# Reshaping a minibinder against a plasmid antidote protein

A phenylalanine projects from a helix of the target, a plasmid maintenance system antidote protein, toward the strands of a 94-residue minibinder. Other aromatic rings and several acidic side chains lie nearby.

Target sequence: MYVKIGDEIAFHPGECLEEFVESCRMTPYQLASKIGMDVDYVQGLIDGSQSVTKEFAKTMADHYGFADDGQFWLNLQETFDKKVGDRDV

Starting binder: GSLLEADLMVRASEEDGKIDVRLLGVTLSPPMAEEIRRAIKEAFGKVSLEEIRKRKEFALKLKDGREVEAEIISPLGEEPKSVLLLIRVRVPVD

Here is the predicted structure of the unmutated complex.
């Protein structure tokens, strides 16, 4: 999911997560099982109804080697939240 | 100008003896993201996938000829013909 704001685009972190699972040849269900997280939460991230949490970021780092306890995921969420918040208040 | 530090999730894939590059989540504007993607593809086009897997840093050449430093901070996964990387870049913001 993404939101257009002026000439910029705000991607929900789920866009990246969907690309990640596809690149690893997994389904969202398989990812949730591998990292020990709720499948409804993982699917919610992908469809944009859920937000990245510190638990998700840390767990991804533990299983897949994202540096800095998965700060990459938290940064994507923060960027999305800021851009959506700037659109209309 | 100032420099913006950005982390990129990047997939590099080998197709017909050439390296293709896909960005998988960036906080950069679409024009800058496309410029960075092309610069990464150019840098990776001179090396094998095996060398990319072992590399810790590389230089990117922007459209205006400036070179910026890129660092591979986490290899995230690999398959025989592709590698998924977390890359940190510093890009101009003007």
């Amino acid at each position: 999911m993404y939101v257009k704001i002026g000439d910029e685009i705000a991607f929900h972190p789920g866009e990246c997560l969907e690309e990640f699972v596809e690149s690893c040849r997994m389904t969202p269900y398989q990812l949730a099982s591998k990292i020990g997280m709720d499948v409804d939460y993982v699917q919610g991230l992908i469809d944009g109804s859920q937000s990245v949490t510190k638990e998700f970021a840390k767990t991804m780092a533990d299983h897949y080697g994202f540096a800095d306890d998965g700060q990459f995921w938290l940064n994507l969420q923060e960027t999305f939240d800021k851009k959506v918040g700037d659109r209309d208040v | 100008g100032s420099l913006l530090e950005a982390d990129l999730m990047v997939r590099a894939s080998e197709e017909d003896g050439k390296i293709d590059v896909r960005l998988l989540g960036v906080t950069l504007s679409p024009p800058m993201a496309e410029e960075i993607r092309r610069a990464i593809k150019e840098a990776f086009g001179k090396v094998s996938l095996e060398e990319i897997r072992k590399r810790k840093e590389f230089a990117l050449k922007l459209k205006d000829g400036r070179e910026v430093e890129a660092e591979i901070i986490s290899p995230l996964g690999e398959e025989p013909k592709s590698v998924l990387l977390l890359i940190r870049v510093r890009v101009p913001v003007d």

That phenylalanine is the target's F72. Every structure and binding effect here is computed rather than measured. Each trial makes replacements in the working design, the best binder so far, and is compared with it.

## Trial 1: D7H/L84Y

Problem: How does D7H/L84Y rate as a modification to binding?

Solution: Harmful, most likely. Binder D7, on strand 1, rests against target F72, and L84, on strand 5, against target F20. The larger rings may fit poorly, but the variant cannot be placed reliably enough to tell.

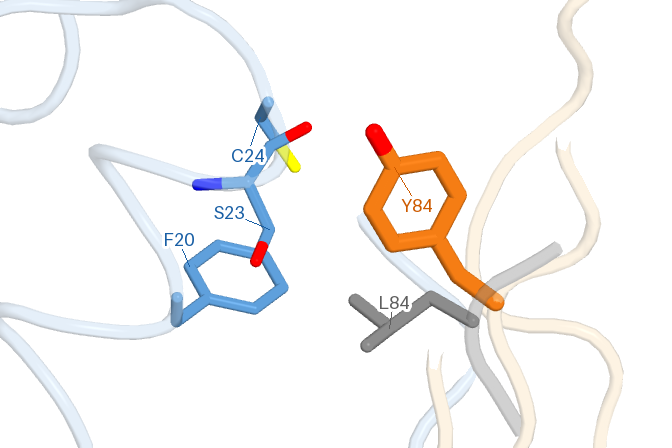
L84Y overlaid on the earlier pose near F20, S23 and C24, with the old side chain gray, the new orange and target residues blue. Dashes in these pictures mark polar contacts in a single prediction; the discussion ignores those that don't recur across predictions.

## Trial 2: D7E/L24Q/P30E

Problem: Should D7E/L24Q/P30E be considered a gain-of-binding variant?

Solution: No, predicted binding is about level. The longer E7 keeps target F72, reaches target L76 and hydrogen-bonds to N75. Binder Q24 still meets target E19, while E30 keeps target I9 and adds a backbone hydrogen bond. However, the binder moves and its M9 leaves F72, so gains and losses may cancel. The working design stays.

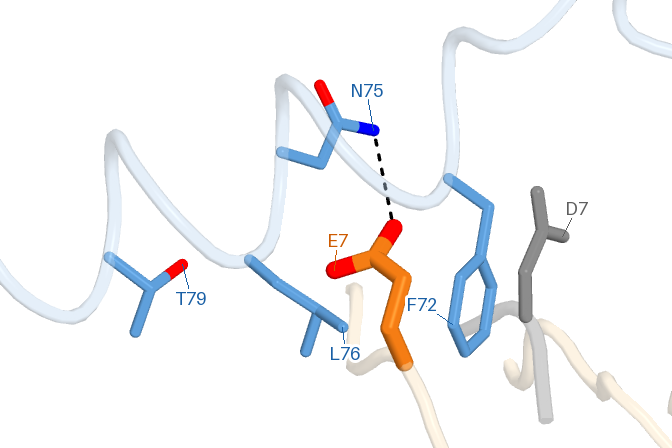
D7E beside target F72, N75, L76 and T79.

## Trial 3: R22Q/L76R

Problem: What does R22Q/L76R do to affinity for the target?

Solution: Lowers it, by prediction, and leaves the binding geometry uncertain. Binder R22, on strand 2, forms a salt bridge with target E19 that neutral glutamine cannot reproduce. On strand 4, arginine puts a charge where leucine meets target F66. Either could hurt.

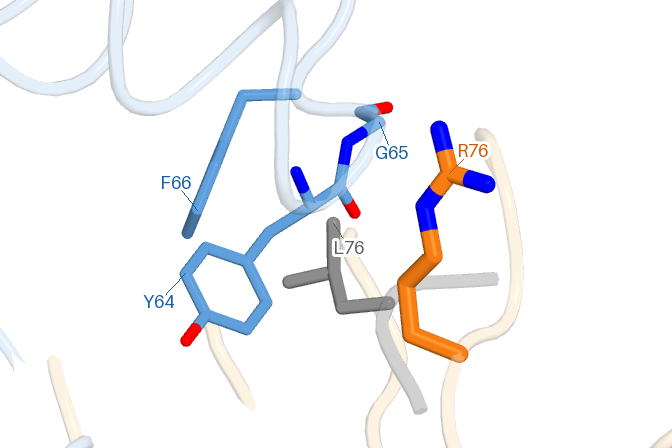
L76R overlaid on the earlier pose near target Y64, G65 and F66.

## Trial 4: L76M/E79H

Problem: How does L76M/E79H rate as a modification?

Solution: Neutral, most likely, so it is not kept. Binder M76 trades target F66 for F20, remaining against an aromatic ring. H79 gives up the salt bridge to target R25 and only grazes it, suggesting that this bridge is dispensable.

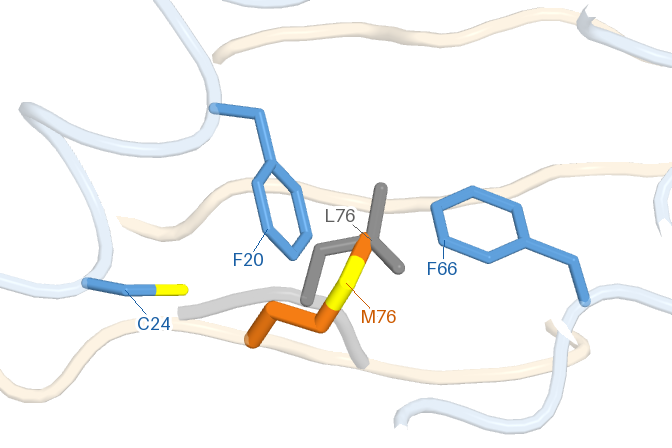
L76M near target F20, C24 and F66, with the old binder overlaid on the new pose.

## Trial 5: D7T/M9F/S74W

Problem: Is D7T/M9F/S74W a gain-of-binding variant?

Solution: No, it is predicted to lose heavily, with no dependable placement. Binder M9, on strand 1, nestles among target C16, F66 and F72, and S74 hydrogen-bonds to the target's G65 backbone. Rigid rings may crowd both spots, while T7 removes a charge beside F72.

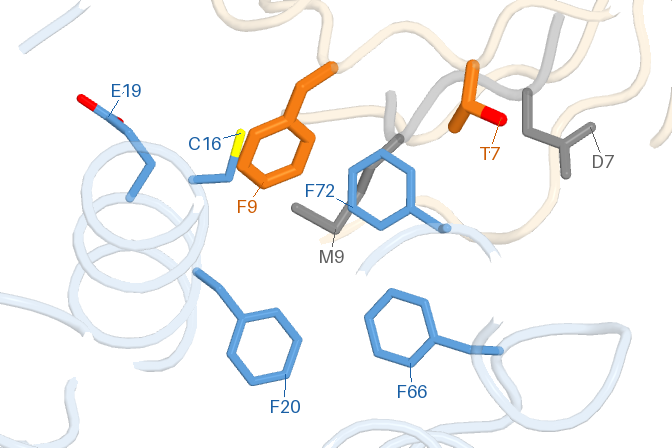
M9F and D7T with target C16, E19, F20, F66 and F72.

## Trial 6: G25A/L76K

Problem: What happens to affinity with G25A/L76K?

Solution: It is predicted to fall, and the complex is too uncertain to read. Binder G25, on strand 2, skims target C16, F72 and L76, perhaps leaving little room for a methyl group. Lysine, like arginine earlier, brings charge to a nonpolar contact with target F66.

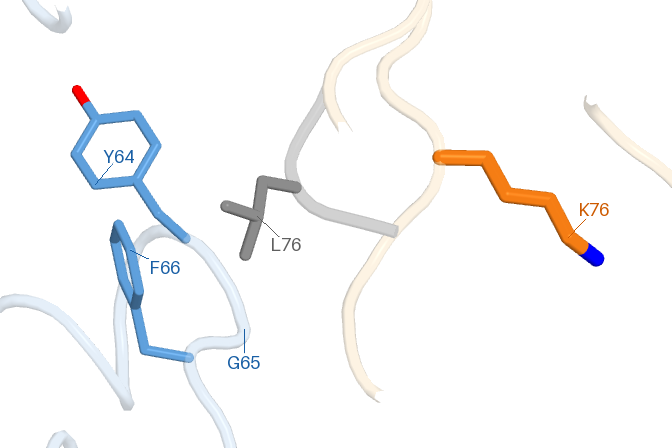
L76K overlaid on the earlier pose near target Y64, G65 and F66.

## Trial 7: D7E/V26S/E57P

Problem: How does D7E/V26S/E57P rate as a modification?

Solution: Strongly beneficial, most likely, and it becomes the working design. Binder E7 keeps target F72 and again hydrogen-bonds to N75. Where V26 only brushed target L76, the smaller S26 meets target F11. Loop position 57 makes no lasting contact before or after.

The binder resettles: its L23 joins F11, its R11 reaches target S23, and its R22 adds a salt bridge to target E22, although R88 loses its bridge to target D68. D7E brought no net gain with its trial 2 partners, so the credit belongs to the combination.

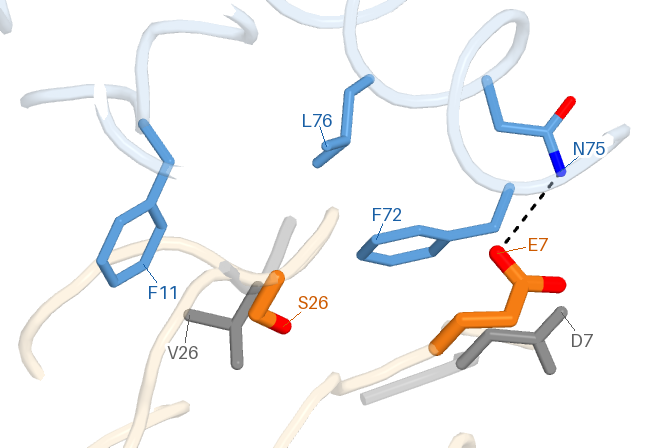
D7E and V26S with target F11, F72, N75 and L76.

## Trial 8: R22I/L28F

Problem: Should R22I/L28F count as a gain-of-binding variant?

Solution: No, predicted binding drops sharply, and no trustworthy complex emerges. Isoleucine cannot replace binder R22's salt bridges to target E19 and E22. Phenylalanine also adds bulk to a binder loop where L28 only grazes target F11.

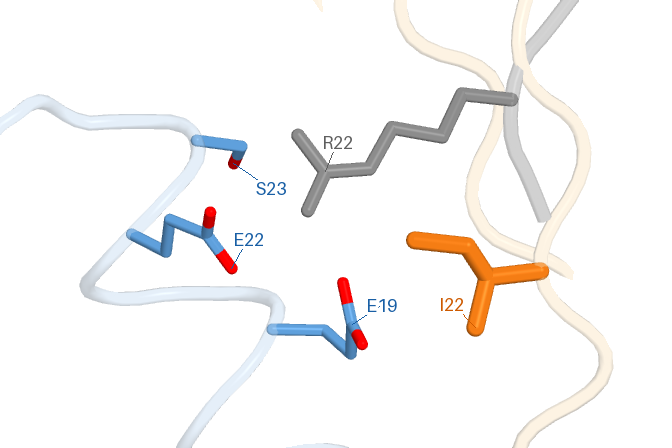
R22I overlaid on the earlier pose near target E19, E22 and S23.

## Trial 9: E7I/L23R

Problem: What does E7I/L23R do to affinity?

Solution: Lowers it greatly in the prediction, with the binder's position unresolved. An isoleucine side chain cannot make E7's hydrogen bond to target N75, and arginine puts charge where binder L23 lies against target F11. Both are plausible costs.

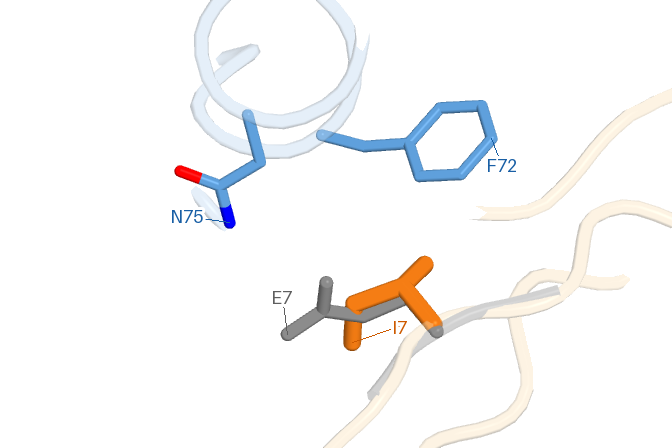
E7I overlaid on the earlier pose near target F72 and N75.

## Trial 10: P30S/L76E

Problem: How does P30S/L76E rate as a modification?

Solution: Very harmful, most likely. Binder P30, in helix 1, covers target I9, A10 and F11; serine instead meets target E8 and hydrogen-bonds to the I9 backbone. Binder E76 leaves target G65 and F66, just brushing Y64. Binder S26 and A33 lose F11, and L24 loses target F20. R88 regains its bridge to target D68, apparently too little to offset the lost packing.

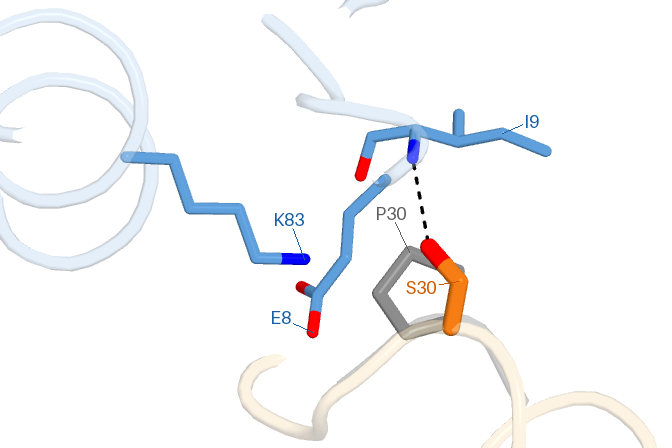
P30S near target E8, I9 and K83, with the old binder overlaid on the new pose.

## Trial 11: E7G/L8P/L76I

Problem: Is E7G/L8P/L76I a gain-of-binding variant?

Solution: No, a large loss is predicted. Binder G7 forfeits the hydrogen bond to target N75 and most contact with F72. P8 grazes F72 as leucine did, but proline lacks a backbone NH and may disrupt strand 1. I76 keeps target F66 and adds Y64, making it the less likely cause.

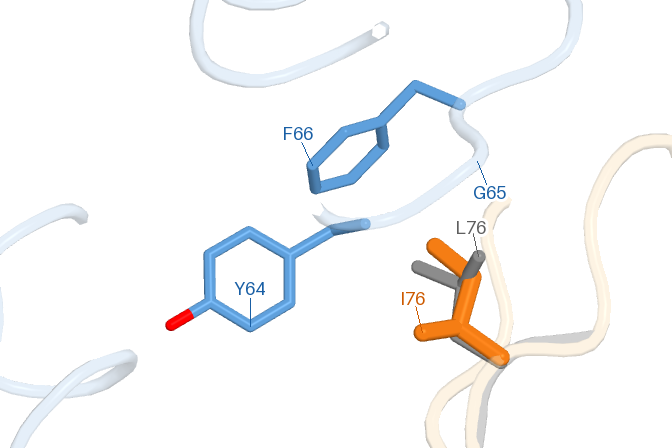
L76I beside target Y64, G65 and F66.

## Trial 12: M9W/S74Y

Problem: What happens to affinity with M9W/S74Y?

Solution: It is predicted to fall steeply, and the docking is unreliable. Binder M9 now sits among target C16, F66, F72 and W73, while S74 hydrogen-bonds to the target's A67 backbone. As in trial 5, rings may be too bulky, though neither position is tested alone.

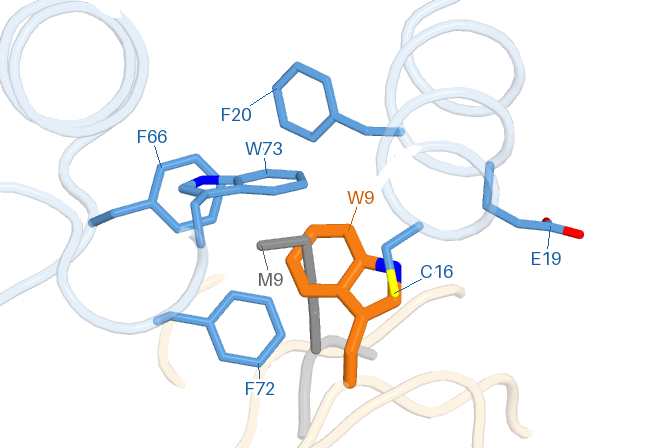
M9W with target C16, E19, F20, F66, F72 and W73.

## Trial 13: L24I/P75I

Problem: How does L24I/P75I rate as a modification?

Solution: Beneficial, most likely, and the working design takes on both. Binder I24 keeps leucine's contacts with target E19 and F20, and I75 lightly touches target Y64, where proline had no stable contact. Binder M9 gains F20, while R11 and S74 gain hydrogen bonds to the target backbone at S23 and G65. Binder L76 loses G65. Isoleucine suits strands, so the pair may steady the sheet.

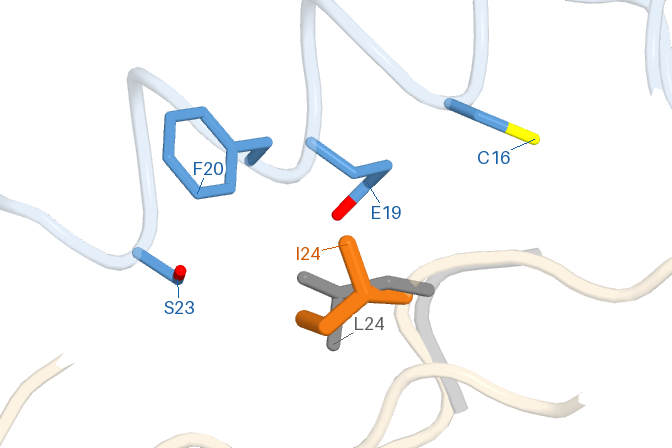
L24I beside target C16, E19, F20 and S23.

## Trial 14: R11M/T27Q/L84Y

Problem: Should R11M/T27Q/L84Y count as a gain-of-binding variant?

Solution: No, it is expected to bind far less well. Binder M11 loses arginine's hydrogen bond to target S23, and loop residue Q27 keeps target N75 but loses target L76. Y84 leaves target F20 to hydrogen-bond with the S23 backbone. Binder I24 also loses F20, and L23 and S26 lose target F11. The new bond seems poor compensation for uncovering these rings.

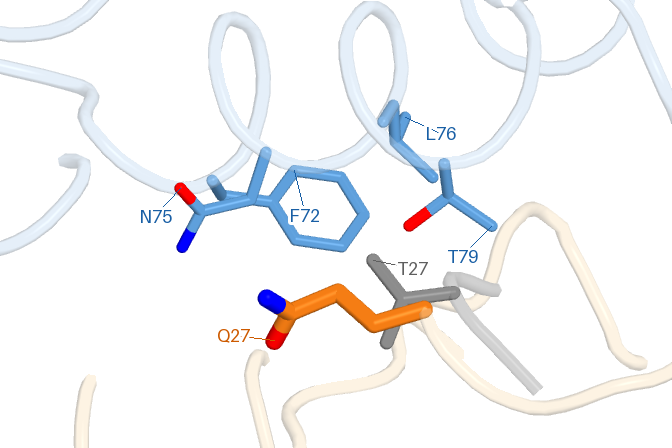
T27Q beside target F72, N75, L76 and T79.

## Trial 15: I24L/T27L/L84Q

Problem: What does I24L/T27L/L84Q do to affinity?

Solution: Lowers it greatly, by prediction. Binder L24 and Q84 both leave target F20 for S23, while L27 keeps threonine's contacts with target N75 and L76. Binder E7 loses its hydrogen bond to N75, and M9 loses target W73. Leucine at 24 served earlier working designs, so the polar Q84 or bulkier L27 may matter more.

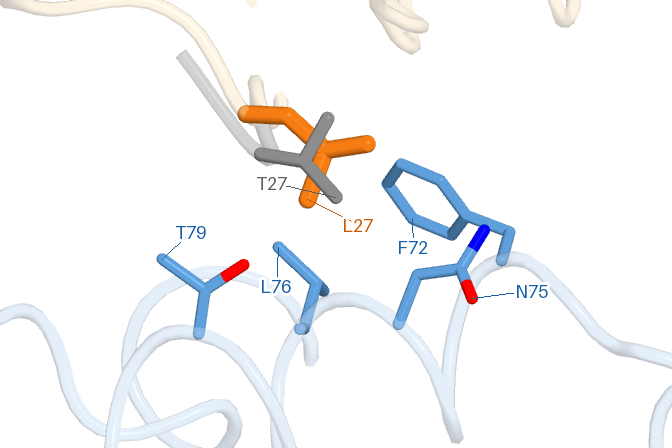
T27L beside target F72, N75, L76 and T79.

## Trial 16: R22K/A33N

Problem: How does R22K/A33N rate as a modification?

Solution: Harmful, most likely. Binder K22 bridges to target E19 but not E22, perhaps because lysine lacks arginine's broad charged tip. In helix 1, polar N33 loosens alanine's contact with target F11, and binder P30 loses target A10 and F11.

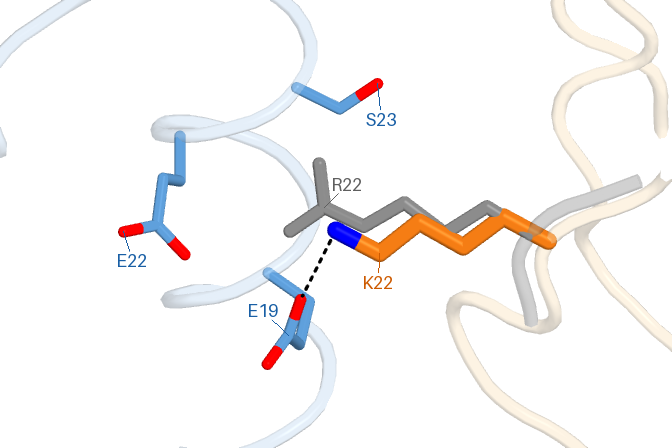
R22K beside target E19, E22 and S23.

## Trial 17: G25A/P30G

Problem: Is G25A/P30G a gain-of-binding variant?

Solution: No, it is predicted to lose heavily. Binder A25 presses more closely on target C16 and F72, but G30 gives up proline's hold on the target loop from E8 to F11. Binder L23, S26 and A33 all lose F11. Removing the proline ring is a plausible cause, though alanine might also wedge the surfaces apart.

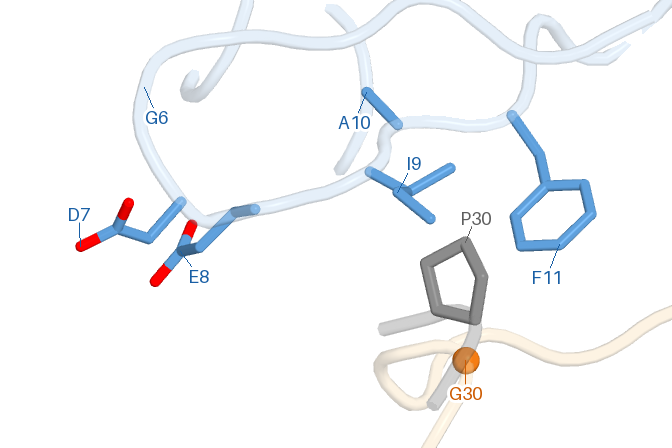
P30G beside the target stretch from G6 to F11.

## Trial 18: E7L/R22I/R88Q

Problem: What happens to affinity with E7L/R22I/R88Q?

Solution: A large drop is predicted. Binder L7 meets target F66 and F72 but cannot hydrogen-bond to N75. I22 touches target E19 without any salt bridge, and Q88 loses the bridge to target D68 that this working design has regained. The binder slides, its E5 taking over N75 while its M9 leaves target F66, F72 and W73. The lost polar pairs may help keep the sheet aligned.

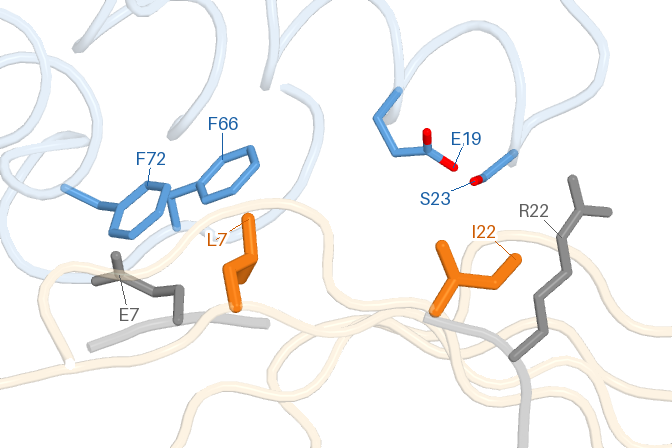
E7L and R22I near target E19, S23, F66 and F72, with the old binder overlaid on the new pose.

## The final design

The best design overall comes from trial 13 and carries D7E/L24I/V26S/E57P/P75I. It is predicted to bind far better than the start, with a confidently modelled interface.

Final binder: GSLLEAELMVRASEEDGKIDVRLIGSTLSPPMAEEIRRAIKEAFGKVSLEEIRKRKPFALKLKDGREVEAEIISILGEEPKSVLLLIRVRVPVD

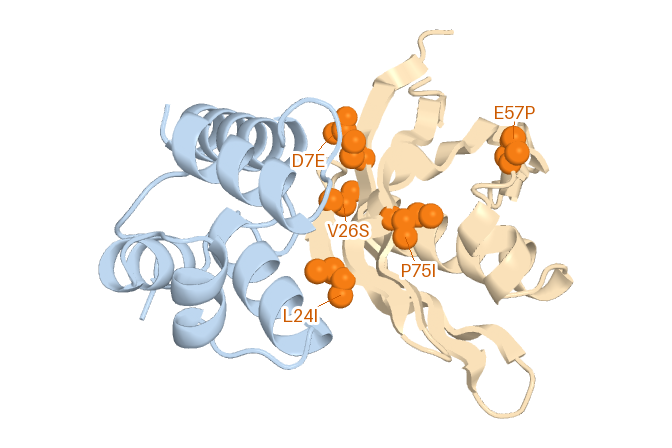
The whole final complex, with the target pale blue, the binder pale orange and side chains that differ from the start as orange spheres.

## What this target wants

Because replacements always come in groups, individual preferences are inferences. The predictions favor nonaromatic, hydrophobic side chains against the target's rings. Binder M9 sits among F20, F66, F72 and W73, supported by I24 and L84 at F20, L76 at F66 and L86 at F72. Methionine also appears tolerated at binder position 76. Target F11 is covered by binder L23 and the compact S26, P30 and A33.

Around this core, the predictions favor glutamate at binder position 7 for target N75, and arginine at 22 for target E19 and E22. Binder R11 and the small S74 hydrogen-bond to the target backbone, T27 rests against target N75 and L76, and R88 pairs with target D68.

They disfavor variants with aromatic bulk at binder positions 9, 74 or 84, charge at 23 or 76, alanine at 25, or loss of R22. Above all, they favor keeping target F11 and F20 covered, since variants that uncover these rings fare poorly even when they gain hydrogen bonds.